The target is an IS200/IS605 family transposase from Chloroflexota, possibly a single domain of it: MAFWYCYYHFIWSTYQRAPLLEANLEALVHVWIRDKSSALEAEVLAVNGTETHVHVAASVPPKISPAEWVRNVKGFTAHEANSRFPDLLERFRWQSGYGVLTISPRHVDYVVNYVNRQKQHHAENTLNPNFERIALDSDQ

The starting binder is an antibody Fv, numbered sequentially along each chain: VH: EVQLVESGGVLVKPGGSLKLSCAASGFDFSLRVMSWVRQTPEKRLEWVATISPKGDKIYYTDDVKGRFTVSRDNARNNLFLQMSHLRSEDTGIYYCSRTTSTGIFIFWGRGTTLTVSS VL: DIQMTQSPTSLSVSVGETVTITCRISENIDDFVAWYQQKEGKSPQLLVYATSKLADGVPSRFSGSGSGTQYSLKINSLQSEDFGNYYCQHFYGSRITFGGGTKVEIK

A model of the two together, with the target as the first chain:
Amino acid sequence: MAFWYCYYHFIWSTYQRAPLLEANLEALVHVWIRDKSSALEAEVLAVNGTETHVHVAASVPPKISPAEWVRNVKGFTAHEANSRFPDLLERFRWQSGYGVLTISPRHVDYVVNYVNRQKQHHAENTLNPNFERIALDSDQ
Amino acid sequence: EVQLVESGGVLVKPGGSLKLSCAASGFDFSLRVMSWVRQTPEKRLEWVATISPKGDKIYYTDDVKGRFTVSRDNARNNLFLQMSHLRSEDTGIYYCSRTTSTGIFIFWGRGTTLTVSS
Amino acid sequence: DIQMTQSPTSLSVSVGETVTITCRISENIDDFVAWYQQKEGKSPQLLVYATSKLADGVPSRFSGSGSGTQYSLKINSLQSEDFGNYYCQHFYGSRITFGGGTKVEIK
């Protein structure tokens, strides 16, 4: 038994930034992120994004690395999208890679609010560049 | 802002042919699913055809299979509907729509009116 | 083929009343329904998607619900700008299907 506060901000995008995350598919992908995260004993504090990418603020147990959490969540959500919508006019795929930052307990509310207002931040050009970085698998 | 402008609707005799066009602007057309939807004089909405961003997946309503062909020119941001063997029941307002990959019509053009009458 | 039956075909109501429009799907596919609003002389506009999610800019007096074979659109405290035609829609089996429409007009 361990005491822990392990909070993260994650970001990742659709394959080649295809604008797939709209209407029904965006709504379900956000639900599936919460569902899979809960199955990993993690907690999603906020999930939001745009048509091309997703931001997640989450509490993740120390026994699960950020990389493992992302791999499981991305894999599950892509599988669910293609299984649930076999008639998709574009196949659903995530881009390899992600961004992650740790969040201090004092800043959790700020980051949750930032994630919840993601569409407004993009519309008003009030983005925080530290939360917008995504590393691709092929960067050295 | 998204704009969709349909054109080419006219009076045509039964059995005739016609090509409708839709000029798109305000978004990256090559990345979006596009559709044709028509509205009958009785105000019913009827889906006609849907085409994937690359044009490699195309769905048609049964009534128009073999008579209508949807196509797109991604270099010029145009969607087309080539129609042949027109019938009086093809009469209506034809809308161009930017459509999600799950078949939701998010943006609609202003429509162009086709009348099929002798 | 999956058919959608929309009822009522028309409603005559006063401003301030609550309106419910129903869409029944011929098979239980437990899928998503969208709703569209078309005002006189205008193109249709997306109102609701994913059965219950409001499109951007849609007032909170609109709500969608349902599952299985029956779905509903509710307008609480109808406003004068809400008169017009309403259509349900879904996408299943490579087909897109609309309900027959409901005209909501001034009593």

The site on the target combines helical residues, including Asn24, Leu28 and Arg84, with loop residues, including Pro19, Glu22, Ala23, Glu51, Phe85 and Asp87 to Glu90. All structures and effects here come from computation, not experiment. Binder residues are marked heavy or light, and each design is compared with the parent sequence, the best found so far.

## Design 1

Is the target predicted to be bound less tightly after light Y49L?

Prediction: Yes, less tightly. Light Tyr49, a framework residue, rests against target Ala23. Leucine reaches both Ala23 and Asn24, while heavy Ser52 loses touch with target Leu89. The flat aromatic ring may suit this surface better than a branched chain.

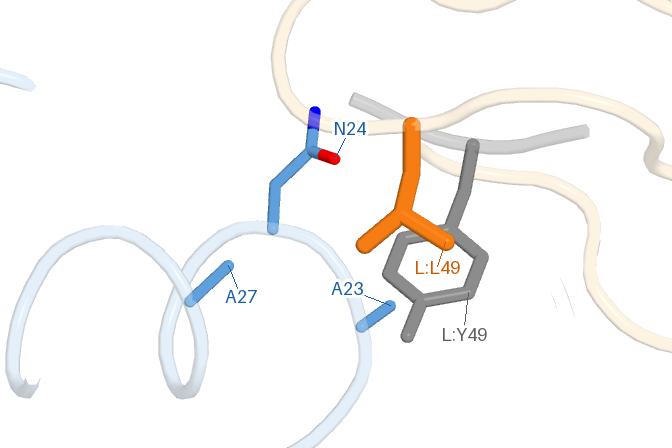
Light Y49L near target Ala23, Asn24 and Ala27, with the old side chain gray, the new one orange and the target's residues blue. The close-ups each come from a single predicted structure, whose polar contacts are dashed; some don't hold up in repeat predictions, and the text doesn't count them.

## Design 2

Comment on whether heavy S52L with heavy R98L favours or disfavours predicted binding.

Prediction: The pair strongly disfavours binding. In the parent sequence, heavy Ser52 (CDR-H2) touches target Leu89, and heavy Arg98 (CDR-H3) forms a salt bridge with target Glu51. The design cannot be placed reliably on the target. Losing the bridge is a plausible cause, but neither edit is tested alone.

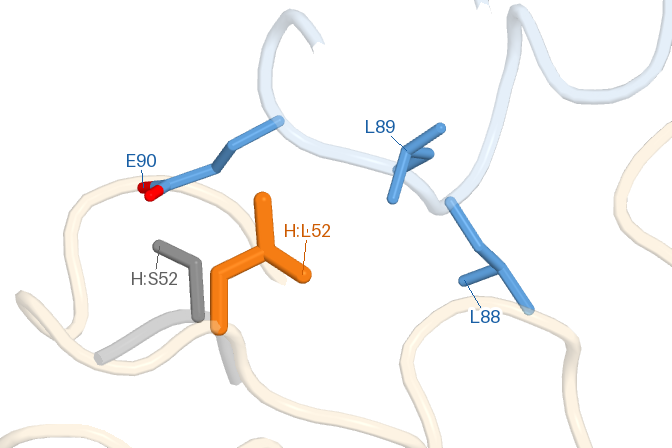
Heavy S52L near target Leu88, Leu89 and Glu90.

## Design 3

Do light D30Y and light Y49R reduce the binder's predicted affinity?

Prediction: Yes, affinity seems to fall sharply. Light Asp30 (CDR-L1) grazes target Arg84, and light Tyr49 covers target Ala23. No dependable binding arrangement emerges. Removing an acid near arginine or putting a charge against alanine could each be costly.

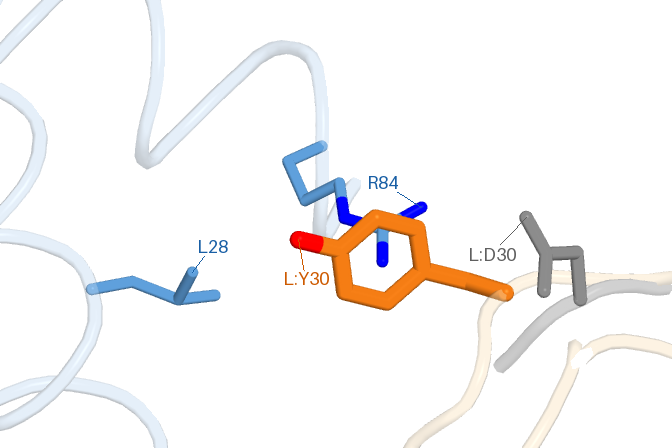
Light D30Y near target Leu28 and Arg84, with the design overlaid on the parent sequence's pose.

## Design 4

Is the target expected to be bound less tightly after heavy P53A and light D31T?

Prediction: No, more tightly. Heavy Pro53 (CDR-H2) leans on target Glu90, whereas alanine hydrogen-bonds to it through the backbone, perhaps using the amide hydrogen that proline lacks. Light Asp31 (CDR-L1) skims target Arg84, and threonine makes no lasting contact.

Heavy Val33 and Ser101 also meet Glu90, and light Asp30 gains a salt bridge with Arg84, though light Phe32 leaves target Asn24. Credit cannot be divided between the edits, and both enter the parent sequence.

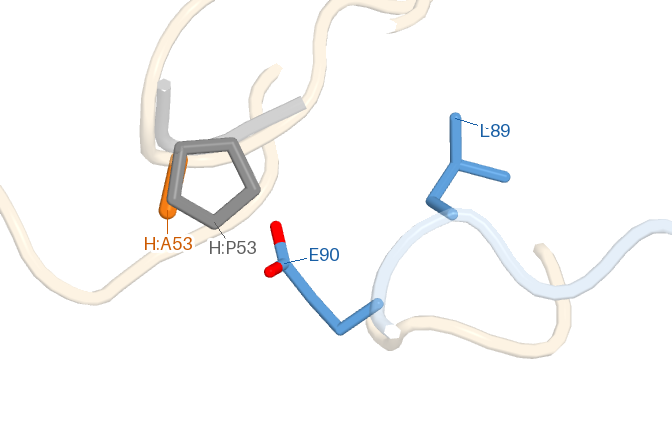
Heavy P53A near target Leu89 and Glu90.

## Design 5

Comment on whether heavy I104R favours or disfavours modelled binding.

Prediction: It strongly disfavours binding. Heavy Ile104 (CDR-H3) lies against target Ala23 and Asn24. With arginine, the modelled complex is too uncertain to interpret. A long, charged side chain probably fits poorly on this uncharged patch.

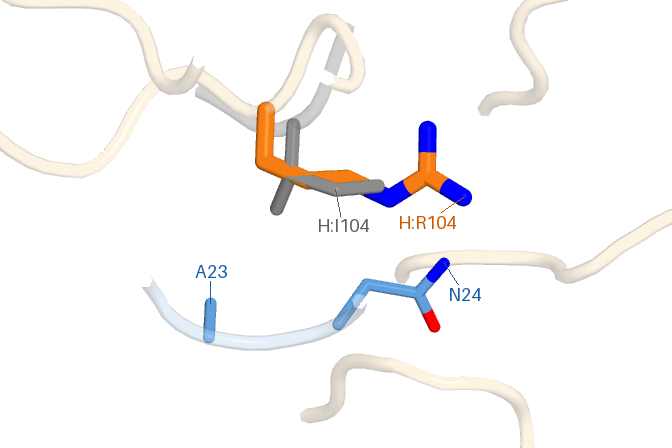
Heavy I104R near target Ala23 and Asn24.

## Design 6

Does heavy T100H reduce the binder's computed affinity?

Prediction: Yes, affinity seems to drop steeply. Heavy Thr100 (CDR-H3) sits against target Glu22, and histidine leaves the binder without a convincing placement. The ring may need more room than is available.

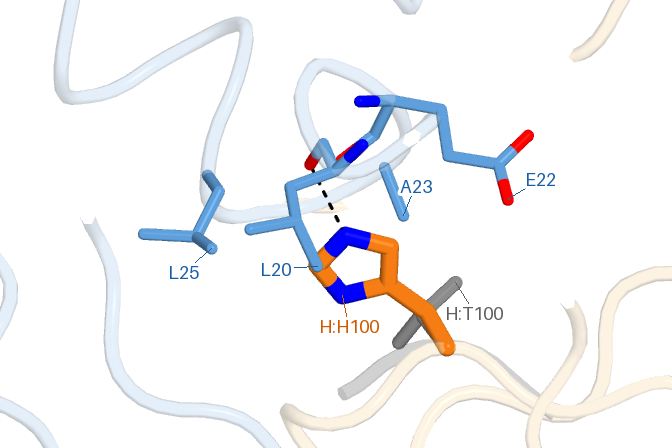
Heavy T100H near target Leu20, Glu22, Ala23 and Leu25.

## Design 7

Is the target predicted to be bound less tightly after heavy R32L and light F32N?

Prediction: Yes, less tightly. Heavy Arg32 (CDR-H1) touches target Pro19 and forms salt bridges with Glu22 and Glu51, whereas leucine keeps only the Pro19 contact. Light Phe32 (CDR-L1) covers target Leu28 and Phe85, but asparagine merely brushes Asn24. Charge pairing and hydrophobic packing go together, so either loss could matter.

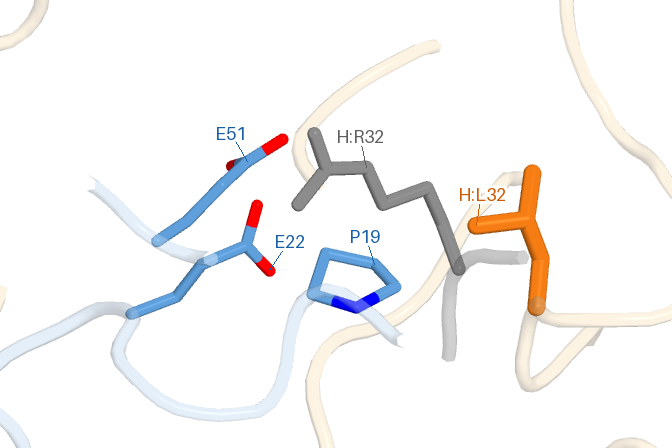
Heavy R32L near target Pro19, Glu22 and Glu51.

## Design 8

Comment on whether heavy T100R with light F91E favours or disfavours predicted binding.

Prediction: The pair strongly disfavours binding. Heavy Thr100 adjoins target Glu22, while light Phe91 (CDR-L3) lies against target Asp87 and Leu89. The design finds no trustworthy position. Arginine may be too large despite its complementary charge, and glutamate may repel Asp87.

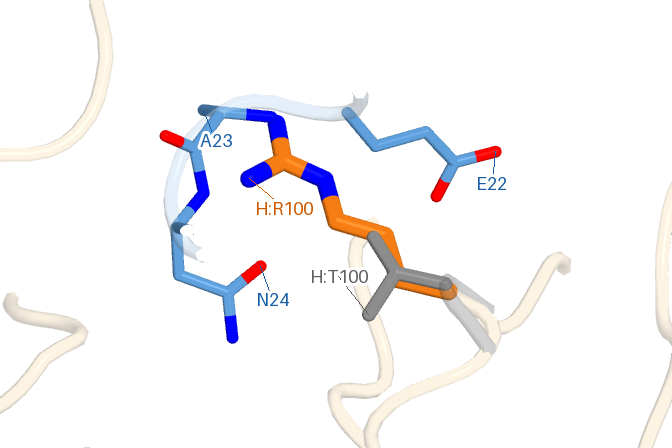
Heavy T100R near target Glu22, Ala23 and Asn24.

## Design 9

Does heavy S52K reduce the binder's expected affinity?

Prediction: No, affinity seems to increase. Heavy Ser52 now only skims target Leu89 and Glu90, whereas lysine lies against Glu90. Its reach and positive charge plausibly suit this acidic residue, although no salt bridge is seen. The gain comes despite heavy Lys57 and Tyr59 losing hydrogen bonds to the target backbone. The edit joins the parent sequence.

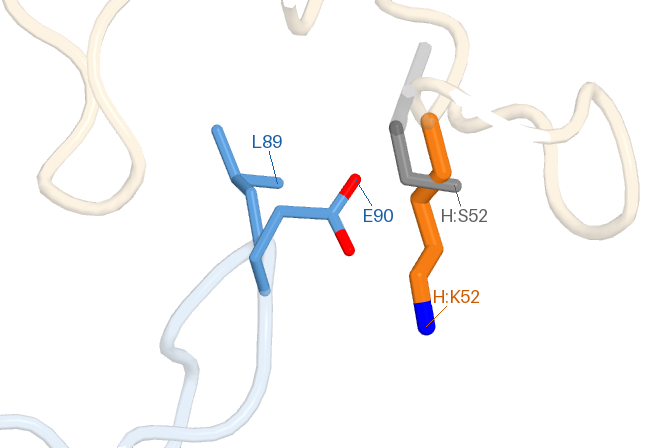
Heavy S52K near target Leu89 and Glu90.

## Design 10

Is the target expected to be bound less tightly after heavy I104V and light S52D?

Prediction: No, about equally tightly. The shorter valine loosens heavy Ile104's contact with target Asn24 but stays hydrophobic. Light position 52 (CDR-L2) makes no persistent contact as serine or aspartate. Both edits seem tolerated, but neither is kept.

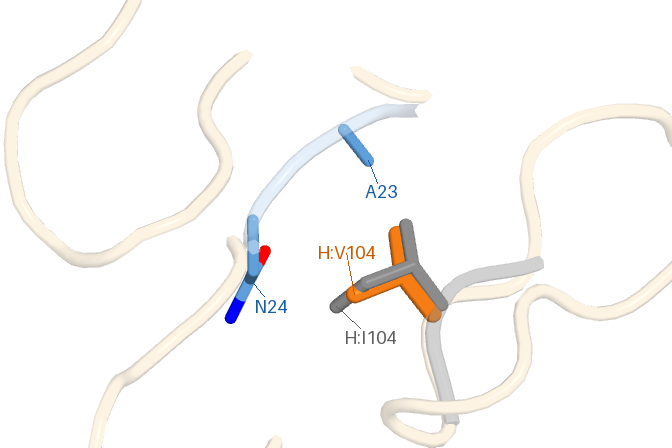
Heavy I104V near target Ala23 and Asn24.

## Design 11

Comment on whether heavy T100N with light K53S favours or disfavours modelled binding.

Prediction: The pair disfavours binding. Asparagine keeps heavy Thr100's contact with target Glu22 and adds a hydrogen bond to its backbone. However, shortening light Lys53 (CDR-L2) to serine nearly removes its contact with target Ala27, and the bridge from light Asp30 to target Arg84 disappears. These losses may outweigh the new bond.

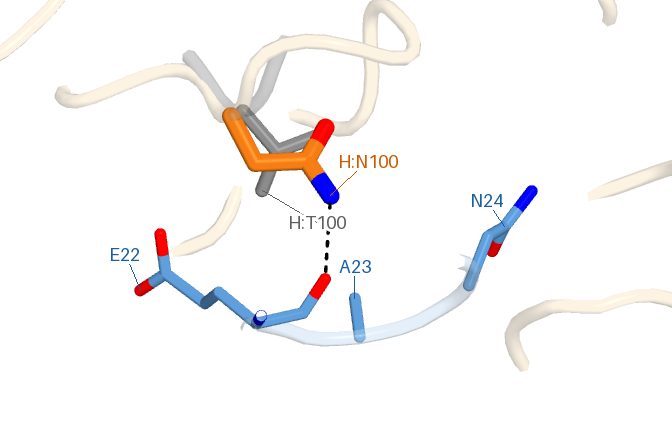
Heavy T100N near target Glu22, Ala23 and Asn24.

## Design 12

Do heavy K52W and light G93Q reduce the binder's predicted affinity?

Prediction: Yes, affinity seems to fall greatly. Tryptophan spreads over target Leu88, Leu89 and Glu90, where lysine meets only Glu90, but heavy Val33 and Thr50 lose their hold on that loop. Light Gly93 (CDR-L3) hydrogen-bonds through its backbone to target Asp87, which glutamine hardly reaches. Added bulk at either position may displace the loop.

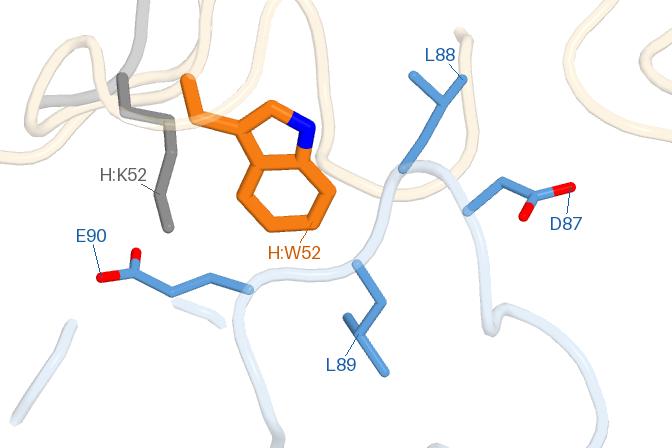
Heavy K52W near target Asp87, Leu88, Leu89 and Glu90.

## Design 13

Is the target predicted to be bound less tightly after heavy L31N and light Y49W?

Prediction: Yes, much less tightly. Heavy position 31 (CDR-H1) touches target Pro19 as either leucine or asparagine. Tryptophan extends light Tyr49's contact from target Ala23 to Asn24, which gains a hydrogen bond to heavy Thr102 but loses one to the light Ala50 backbone. The light Asp30 salt bridge also goes. The larger ring may crowd this region, though the heavy edit could contribute.

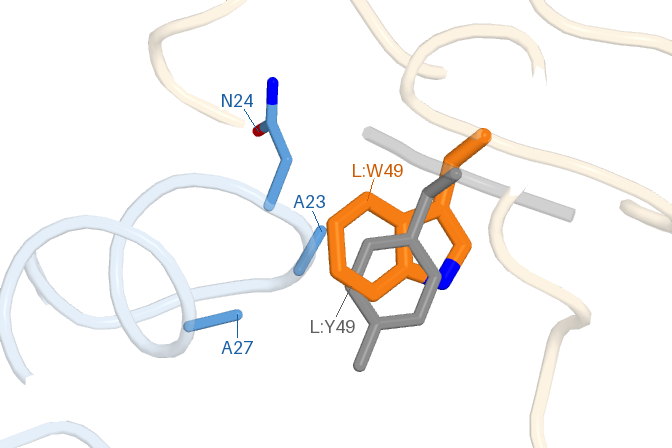
Light Y49W near target Ala23, Asn24 and Ala27.

## Design 14

Comment on whether heavy F105L with light F32Y favours or disfavours computed binding.

Prediction: The pair favours binding. Heavy position 105 (CDR-H3) has no stable target contact before or after. Tyrosine preserves light Phe32's aromatic packing against target Leu28 and Phe85 but gives up Arg84, while light Ser94 gains a hydrogen bond to the target Asp87 backbone. These small shifts do not clearly explain the improvement. Both edits pass into the parent sequence.

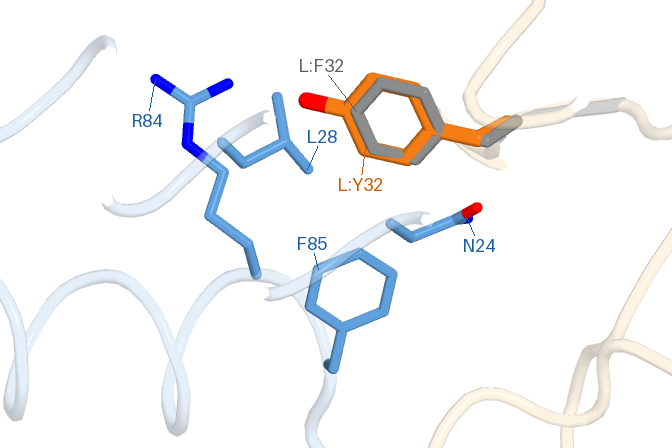
Light F32Y near target Asn24, Leu28, Arg84 and Phe85.

## Design 15

Do heavy T100K and light Y49H reduce the binder's modelled affinity?

Prediction: Yes, affinity seems to decrease sharply. Lysine, like heavy Thr100, touches target Glu22, but heavy Arg32 and Arg98 lose their salt bridges to it, and Arg98 also loses target Glu51. Histidine only grazes target Ala23 and Asn24, giving up light Tyr49's firmer contact. The extra positive charge may unsettle the arginines, though its effect is not isolated.

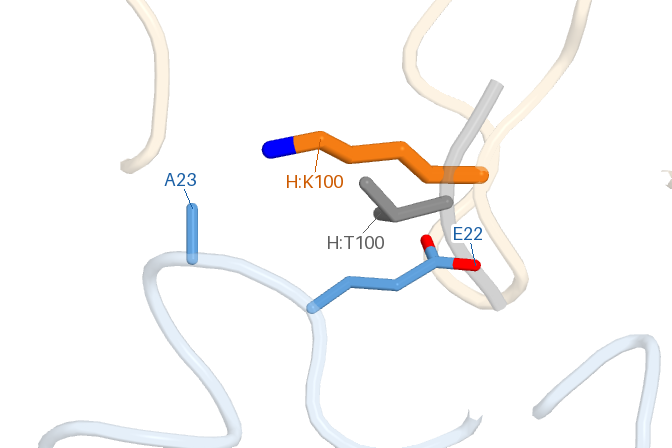
Heavy T100K near target Glu22 and Ala23.

## What the target wants

Design 14 is the best overall, with a confidently modelled interface and far better predicted binding than the start. It carries heavy S52K, P53A and F105L, and light D31T and F32Y.

Its sequence is: VH: EVQLVESGGVLVKPGGSLKLSCAASGFDFSLRVMSWVRQTPEKRLEWVATIKAKGDKIYYTDDVKGRFTVSRDNARNNLFLQMSHLRSEDTGIYYCSRTTSTGILIFWGRGTTLTVSS VL: DIQMTQSPTSLSVSVGETVTITCRISENIDTYVAWYQQKEGKSPQLLVYATSKLADGVPSRFSGSGSGTQYSLKINSLQSEDFGNYYCQHFYGSRITFGGGTKVEIK

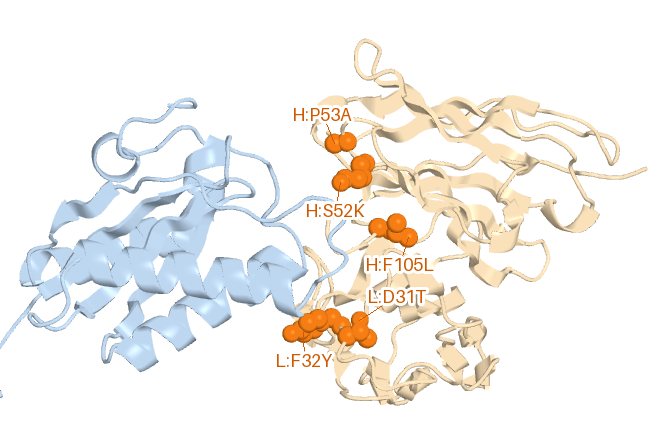
The final complex, with the target pale blue, the binder pale orange and side chains that differ from the start as orange spheres.

The predictions favour arginines at heavy 32 and 98 for target Glu22 and Glu51, alongside a compact threonine at heavy 100. Around target Leu89 and Glu90, they favour lysine at heavy 52 and probably alanine at heavy 53, with heavy Val33 and Thr50 packing close by.

They also favour aromatic rings at light 32 for target Leu28 and Phe85, light 49 (tyrosine) for target Ala23, and light 91 for target Asp87 and Leu89. Heavy 104 suits a modest hydrophobic side chain, and light Gly93 and Ser94 supply hydrogen bonds to Asp87.

The clearest edits to avoid are histidine at heavy 100, arginine at heavy 104 and leucine at light 49. Paired edits also caution against removing the arginines, placing a positive charge at heavy 100, or adding bulk at heavy 52 and light 93 together.